Researcher: How does a binder grip a surface where exposed hydrophobic side chains lie among arginines and lysines? This site on citrate lyase holo-[acyl-carrier protein] synthase poses that problem for a 75-residue minibinder.

The target sequence: MGVSFKGEEQNLQDILASRDQRVQIQQYFLERYKSSLISYKLNIPGPIKYSSLIKHIFDDGLLTAKNKLTEASVEIIDEKVLYKNSGPEYFAAFKGTTSLIKEITTVIEETHPLGRLFDFDILDLEGNQLSRQQIGREPRKCLMCEKNAFECGRSRNHSVDELIDYIEKIALTYFNGKSI

The starting binder: QSEAEDLMYYALNSGDENFAEDLKAVLKIFVEEAEAIAKTGGDTEEAELIEEYLQYIKENYPDIYNEFEEEEAAQ

This is the structural model for those sequences.
């Protein structure tokens, strides 16, 4: 079956408007709740940022994160999810140490079979993103190989079409494996 | 795929009518991100990728790059 990322193609204006909206939502949450924030989206290459497959990937990553936060007794103050053609996004204000949440979400990104597609940005009270280096973790790896993601991108090892095909493959394998 | 790669993809695949403005919008983001990384001492590999993209635009689209610099200087 030729399953693809069928969806509405996005252009740069759509992506930039989405970036502006994300910043506005982040600022609203930080001002209103005066707490650290989770800002979650996906690393999906190419012009299609939302489809039924992409929604399933996003929802799986979100459920995984919320289960781990519950296991760590992290309290969610408020949360918001957006399912947009520019990509699904999730925001949550939480009570807890920012470095603990960064650690939890980094482990998910490193260990979940689809984890290299997840992008959990953790913002402190001042709106600054914590980096993996600030908590002593290795940089994000490339989706398809063991190289650092920026090193792999810099050398242009993989085309956008190759990345999209690979994502479809690993996602279908993952979801089929879950249903055994 | 980094955000920088994604933004570059969209800019280079922009339609002819919007190409110059789209490329200048991405230039602004790249300059701002490079400055933020330099200030925080963040991921140097990300900064190197962004600098490569800035140089690529300067070499391949010099008229647009010069317009961007002129517009930023006037602000």
């Amino acid at each position: 079956m030729g399953v693809s990322f069928k969806g509405e193609e996005q252009n740069l204006q759509d992506i930039l408007a989405s970036r502006d909206q994300r910043v506005q939502i982040q600022q609203y949450f930080l001002e209103r709740y005066k707490s650290s924030l989770i800002s979650y989206k996906l690393n999906i290459p190419g012009p299609i940022k939302y489809s039924s497959l992409i929604k399933h990937i996003f929802d799986d990553g979100l459920l995984t994160a919320k289960n781990k936060l519950t296991e760590a007794s992290v309290e969610i103050i408020d949360e918001k999810v957006l399912y947009k053609n520019s990509g699904p996004e999730y925001f949550a204000a939480f009570k807890g140490t920012t470095s603990l949440i960064k650690e939890i979400t980094t482990v998910i990104e490193e260990t979940h079979p689809l984890g290299r597609l997840f992008d959990f940005d953790i913002l402190d009270l001042e709106g600054n993103q914590l980096s993996r280096q600030q908590i002593g973790r290795e940089p994000r790896k490339c989706l398809m190989c063991e190289k650092n993601a920026f090193e792999c991108g810099r050398s242009r090892n993989h085309s956008v079409d190759e990345l999209i095909d690979y994502i479809e493959k690993i996602a279908l394998t993952y979801f089929n494996g879950k249903s055994i | 795929q980094s955000e920088a790669e994604d933004l570059m993809y969209y800019a280079l695949n922009s339609g002819d009518e919007n190409f110059a403005e789209d490329l200048k919008a991405v230039l602004k983001i790249f300059v701002e991100e490079a400055e933020a990384i330099a200030k925080t001492g963040g991921d140097t590999e990300e900064a190197e990728l962004i600098e490569e993209y800035l140089q690529y635009i300067k070499e391949n689209y010099p008229d647009i790059y010069n317009e961007f610099e002129e517009e930023e200087a006037a602000q």

Modeller: It has nonpolar patches to cover and positive charges to accommodate. All the structures and effects that follow are computed, not measured by experiment.

Researcher: Rank Ser2Val, Asp6Trp and Glu45Ser, taken together, against the start. Which is predicted to bind more strongly?

Modeller: Binder Ser2 rests on target Phe150, Asp6 in helix 1 forms a salt bridge with target Lys49, and Glu45 in helix 3 hydrogen-bonds to target Asn148. The start is predicted to bind far more strongly. The variant has no reliable placement. Trading a charge pair for a bulky ring may be responsible, but that mutation is not isolated.

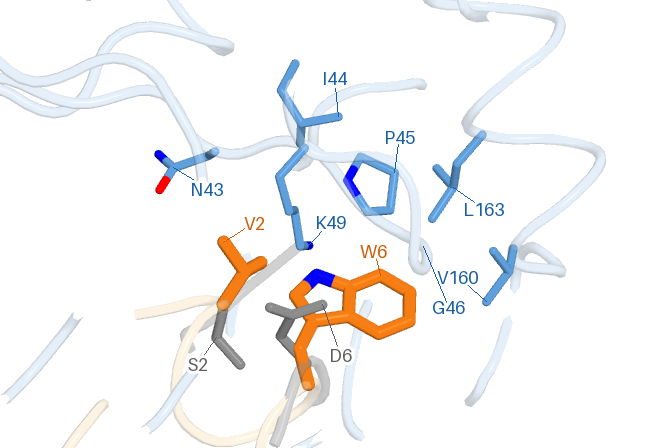
Asp6Trp and Ser2Val near target Pro45, Gly46 and Lys49, with old side chains gray, new ones orange and target residues blue. In every panel, a dashed line is a polar contact in that particular model; a bond that most other predictions lack is treated as absent in the text.

Researcher: Does Glu45His with Tyr53Asp weaken or strengthen predicted binding?

Modeller: Glu45 bonds to target Asn148, while Tyr53, also in helix 3, grazes target Arg156. The pair weakens predicted binding. His45 keeps the hydrogen bond and Asp53 pairs with target Arg154, but binder Leu49 loses its contact with that arginine. The new salt bridge may not repay the lost packing.

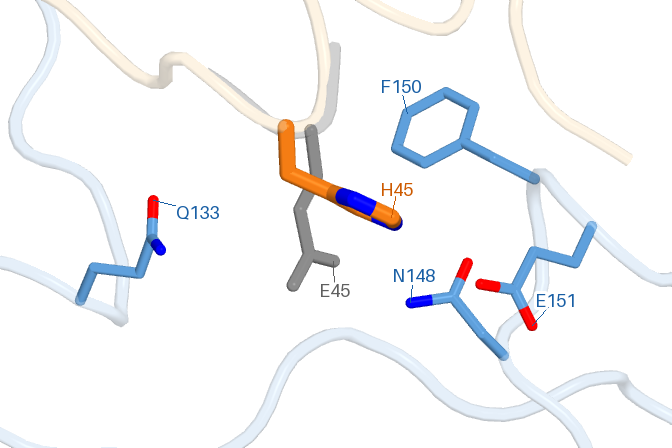
Glu45His near target Asn148 and Phe150, with the old binder laid onto the new pose.

Researcher: Would Leu7Tyr, Tyr10Trp and Glu52Trp be expected to mature affinity?

Modeller: Leu7 brushes target Leu12, Ile15 and Leu16. Tyr10 nestles among target residues including Leu12, Ile15 and Pro47, and bonds to the target's Gly46 backbone. Glu52 in helix 3 pairs with target Arg154. No, predicted affinity erodes. No dependable complex emerges, perhaps because three larger side chains are hard to fit.

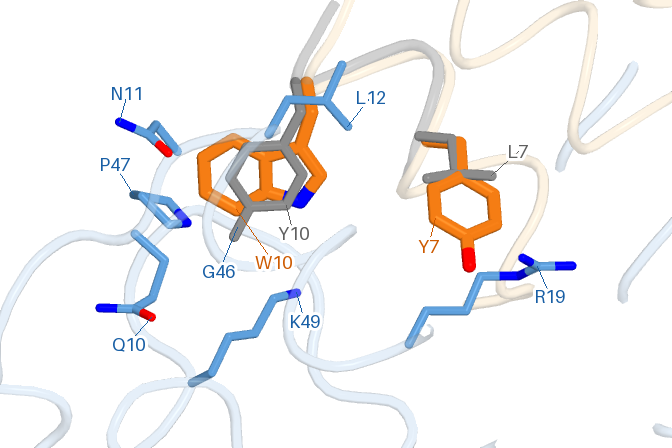
Tyr10Trp and Leu7Tyr near target Leu12, Arg19 and Pro47.

Researcher: How does Glu45Ser with Glu46Ser rank against the running best?

Modeller: These helix 3 glutamates meet target Asn148 and Phe150, respectively. The two designs look equivalent in predicted binding. Both serines lie against Phe150, suggesting that neither acid is essential. The start remains the running best.

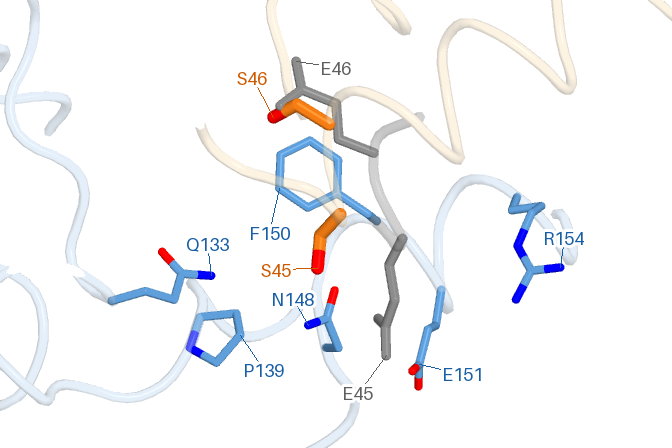
Glu45Ser and Glu46Ser beside target Asn148 and Phe150.

Researcher: Is Glu3Ala with Glu52Met predicted to weaken or strengthen binding?

Modeller: Glu3 in helix 1 forms a salt bridge with target Arg19, as Glu52 does with target Arg154. Modelled binding weakens greatly. The variant cannot be placed with confidence, plausibly because it removes partners for arginines in two separate parts of the site.

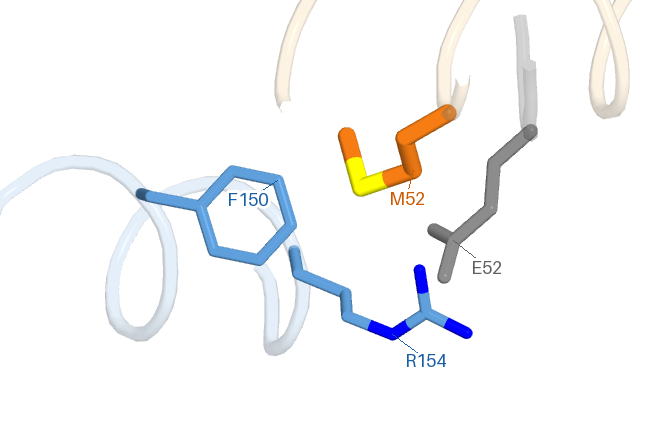
Glu52Met beside target Phe150 and Arg154.

Researcher: Would Tyr9Ser with Val26Met count as affinity maturation in the predictions?

Modeller: Tyr9 in helix 1 covers target Gly46, Pro47 and Val160, and Val26 in helix 2 meets target Leu12. No, computed affinity erodes sharply. There is no trustworthy pose to inspect. Serine may leave a gap, or methionine may crowd the target's leucine.

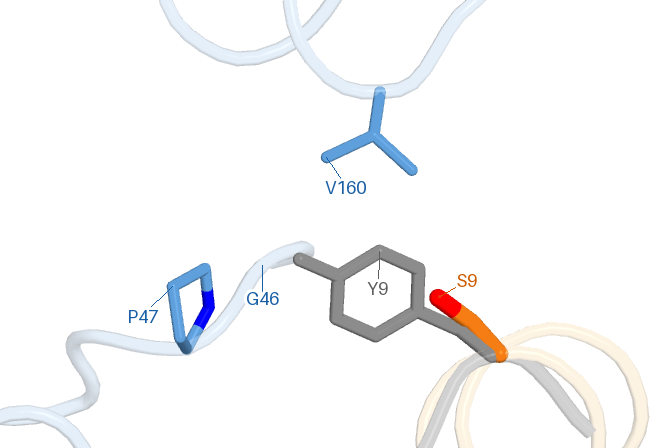
Tyr9Ser near target Gly46, Pro47 and Val160, with the variant laid onto the earlier design's pose.

Researcher: Which is predicted to bind more strongly, the running best or a variant with Glu3Ile and Tyr9Phe?

Modeller: Glu3 pairs with target Arg19, and Tyr9 lies across target Gly46, Pro47 and Val160. The predictions favor the running best by a wide margin. The variant's placement is uncertain. Both variants lacking Glu3 fare badly, which hints that its charge matters, although the missing tyrosine hydroxyl could contribute here.

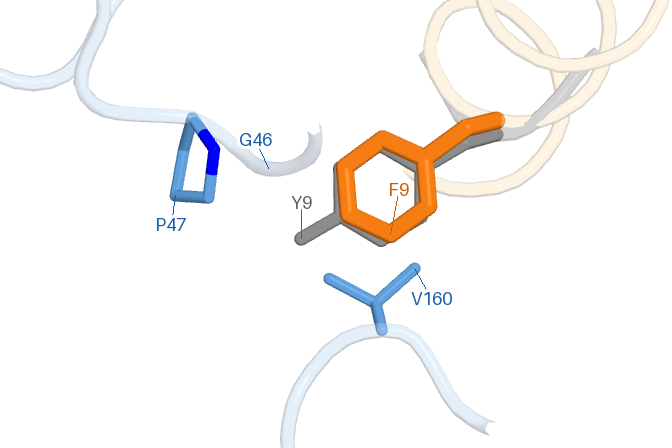
Tyr9Phe near target Gly46, Pro47 and Val160, with the variant superimposed on the earlier design's pose.

Researcher: Do Asp43Gln, Glu45Trp and Glu52Tyr weaken or strengthen modelled binding?

Modeller: Loop residue Asp43 hydrogen-bonds to target Gln133, while the glutamates engage target Asn148 and Arg154. Neither; modelled binding is steady, so the start stays. Trp45 leans on target Phe150, while Gln43 and Tyr52 only skim their former partners. New packing may offset the lost polar contacts, and the Glu52 salt bridge seems dispensable in this setting.

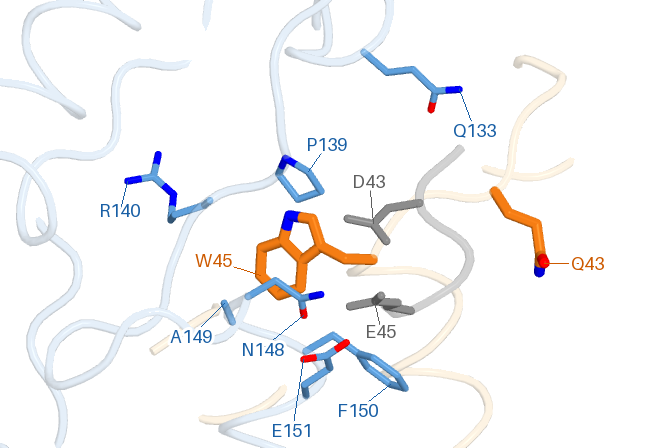
Glu45Trp and Asp43Gln near target Gln133, Asn148 and Phe150.

Researcher: Would Tyr10Leu with Glu33Asp be predicted to mature affinity?

Modeller: Tyr10 reaches from target Leu12 and Ile15 to the target loop around Gly46. Glu33 in helix 2 pairs with target Arg19. Yes, predicted affinity matures, and this becomes the running best. Leu10 keeps the Leu12 and Ile15 contacts, and Asp33 keeps the salt bridge. Binder Tyr9 leaves target Gly46 and Pro47, while binder Thr40 and Thr44 gain backbone hydrogen bonds to target Gln134 and Gln133. The smaller side chains may let the binder settle differently, but neither can be credited alone.

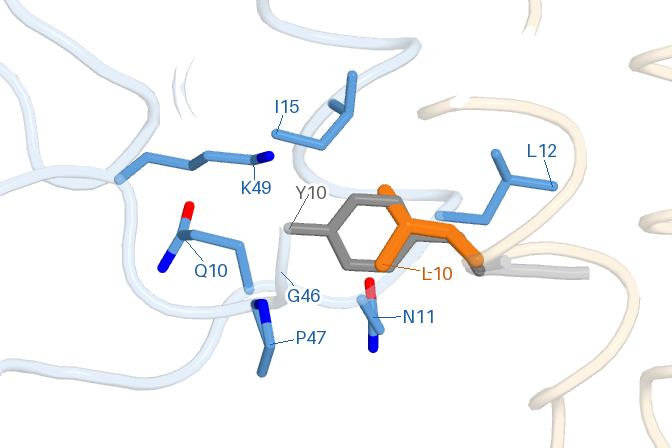
Tyr10Leu among target Leu12, Ile15, Gly46 and Pro47.

Researcher: Rank Gln1Ser with Leu10Ile against that new running best.

Modeller: Terminal Gln1 makes glancing contacts, including target Asn43 and Leu143, and Leu10 sits against target Leu12 and Ile15. The running best is predicted to bind more strongly. Ser1 remains peripheral, and Ile10 meets target Asn11 and Leu12, giving up Ile15. Binder Asp6 gains a hydrogen bond as Thr44 loses one. Isoleucine branches nearer the backbone, which may suit this patch less well.

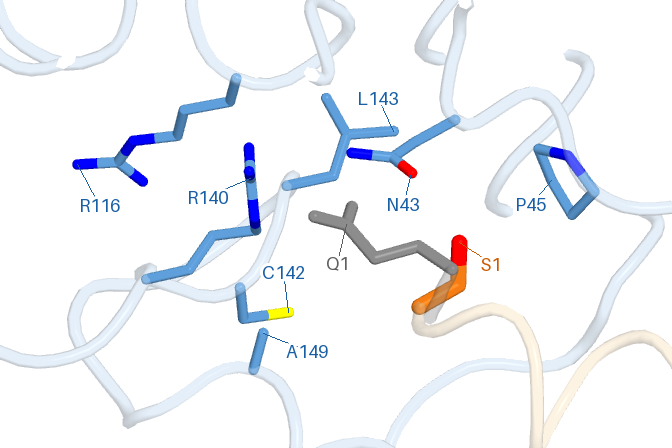
Gln1Ser near target Asn43, Pro45 and Leu143.

Researcher: Does Thr40Asn with Asp43Asn weaken or strengthen computed binding?

Modeller: Thr40 in helix 2 touches target Asn128 and bonds to target Gln134, while Asp43 now lies against target Phe150. Computed binding holds steady, and the pair is not kept. Asn43 retains its contact, Asn40 has no lasting partner, and binder Thr44 loses its hydrogen bond. Binder Leu10 gains target Pro47, which may compensate, or the lost bonds may matter little.

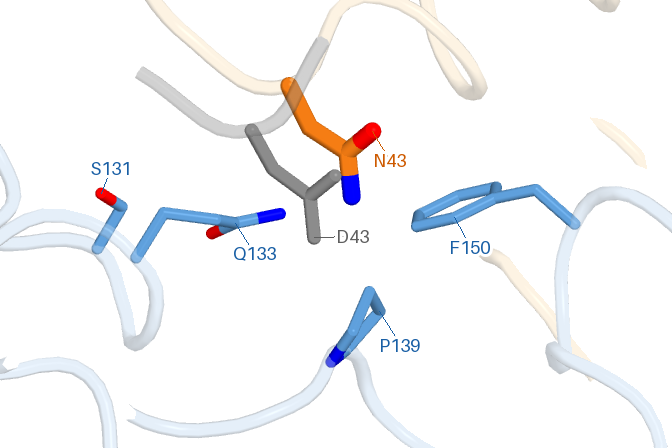
Asp43Asn near target Gln133, Pro139 and Phe150.

Researcher: Would Leu7Arg with Asp43Leu be an affinity-maturing change, as modelled?

Modeller: Leu7 sits at the edge of target Leu12, Ile15 and Leu16, and Asp43 touches target Phe150. No, modelled affinity erodes. Leu43 contacts target Pro139 and Phe150. Arg7 reaches Leu12 but also approaches target Arg19, which loses its salt bridges to binder Glu3 and Asp33. Disrupting that charge cluster probably outweighs the gains, including a new pairing of Glu3 with target Lys41.

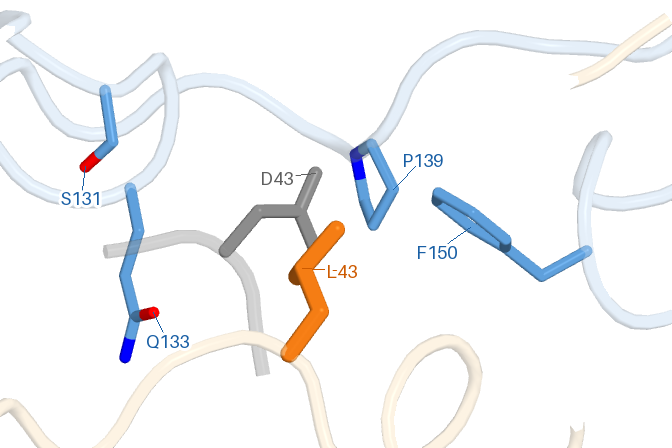
Asp43Leu beside target Pro139 and Phe150.

Researcher: Where does a variant with Glu5Tyr, Ile29Val and Glu45Ser rank?

Modeller: Glu5 in helix 1 scarcely reaches target Gly153, Ile29 in helix 2 rests on target Arg19, and Glu45 lies against target Asn148 and Phe150. The variant is predicted to bind more strongly, and all three mutations carry forward. Tyr5 covers target Gly153, Val160 and Leu163 and bonds to the target's His158 backbone. Ser45 bonds to Asn148 and still meets Phe150, while Val29 makes only light contact. Binder Asp6 gains target Pro45 and Gly46, though the Thr40 and Thr44 backbone bonds disappear. Filling the nonpolar patch with tyrosine is a plausible explanation, but it is not tested alone.

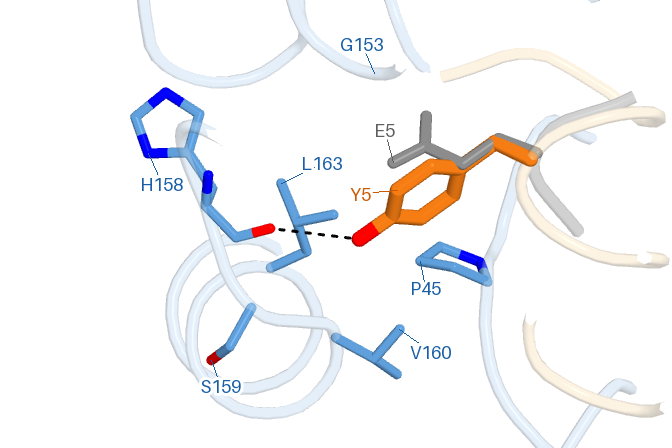
Glu5Tyr among target Gly153, His158, Val160 and Leu163.

Researcher: Is Asp16Pro with Glu52Asp expected to weaken or strengthen binding?

Modeller: Asp16 in helix 2 has no persistent target partner, and Glu52 lies along target Arg154 in a salt bridge. Predicted binding strengthens, and both are kept. Asp52 preserves the same interactions and Pro16 stays off the interface, so the contacts do not explain the gain.

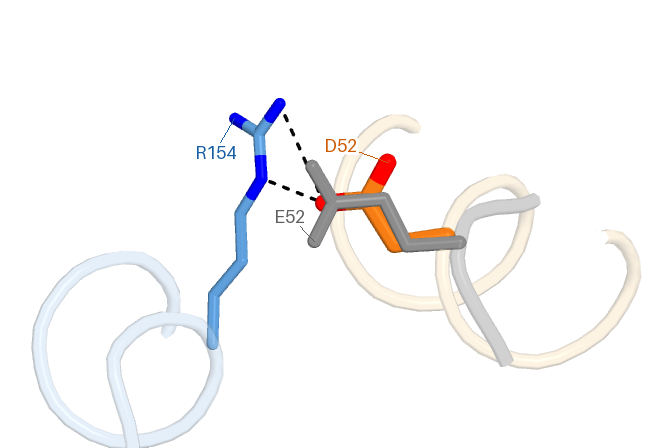
Glu52Asp beside target Arg154.

Researcher: Would Tyr5Phe with Asp22Phe mature predicted affinity?

Modeller: Tyr5 combines nonpolar contact with its bond to target His158. Asp22 in helix 2 touches target Leu12 and hydrogen-bonds to target Gln13. No, predicted affinity erodes. Phe5 covers the same patch and Phe22 meets target Asn11, Leu12 and Gln13, but both hydrogen bonds vanish. At least one of them probably matters.

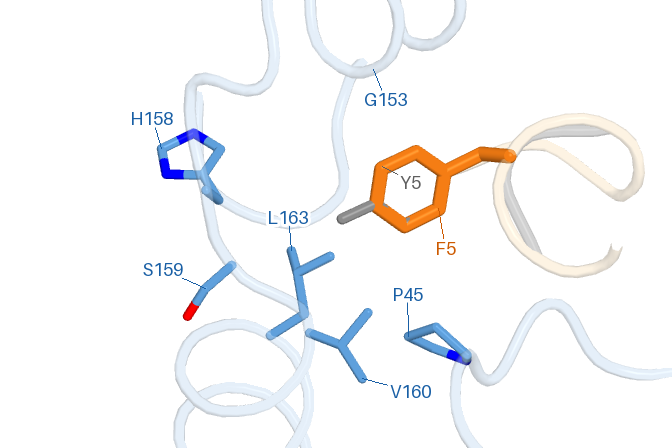
Tyr5Phe near target Gly153, His158, Val160 and Leu163.

Researcher: Which design comes out best overall?

Modeller: The one carrying Glu5Tyr, Tyr10Leu, Asp16Pro, Ile29Val, Glu33Asp, Glu45Ser and Glu52Asp. It is predicted to bind far more strongly than the start, with a confidently modelled interface.

Its sequence: QSEAYDLMYLALNSGPENFAEDLKAVLKVFVEDAEAIAKTGGDTSEAELIEDYLQYIKENYPDIYNEFEEEEAAQ

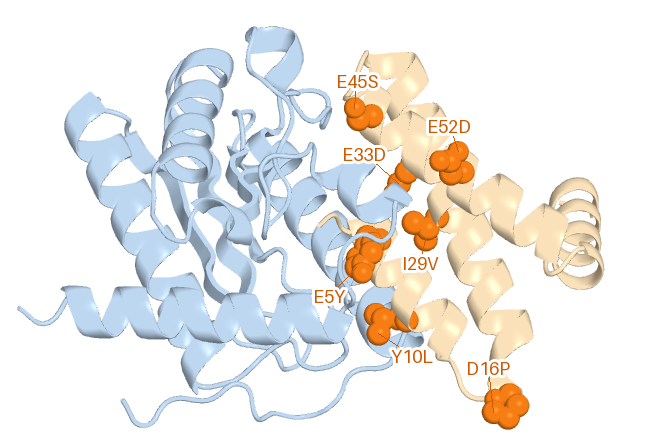
The whole final complex, with the target pale blue, the binder pale orange and side chains that differ from the start as orange spheres.

Researcher: What does this target want from a binder?

Modeller: The predictions favor acids facing its positive charges: binder Glu3 at target Arg19 and Arg22, Asp33 at target Arg19, Asp6 at target Lys49, and Glu48 and Asp52 at target Arg154. They favor aliphatic side chains on its exposed hydrophobic residues, with binder Leu10 and Val26 at target Leu12 and binder Leu49 at target Phe150. Tyrosines at binder positions 5 and 9 cover the patch around target Val160, and binder Tyr5 and Asp22 supply hydrogen bonds. Binder positions 40, 43, 45 and 46 appear more tolerant.

The predictions disfavor a positive charge near target Arg19, removing the acids at binder positions 3 or 6, replacing binder Tyr9, and swapping the hydrogen-bonding groups at positions 5 and 22 for plain rings. Because every variant combines mutations, these preferences for individual positions remain inferences.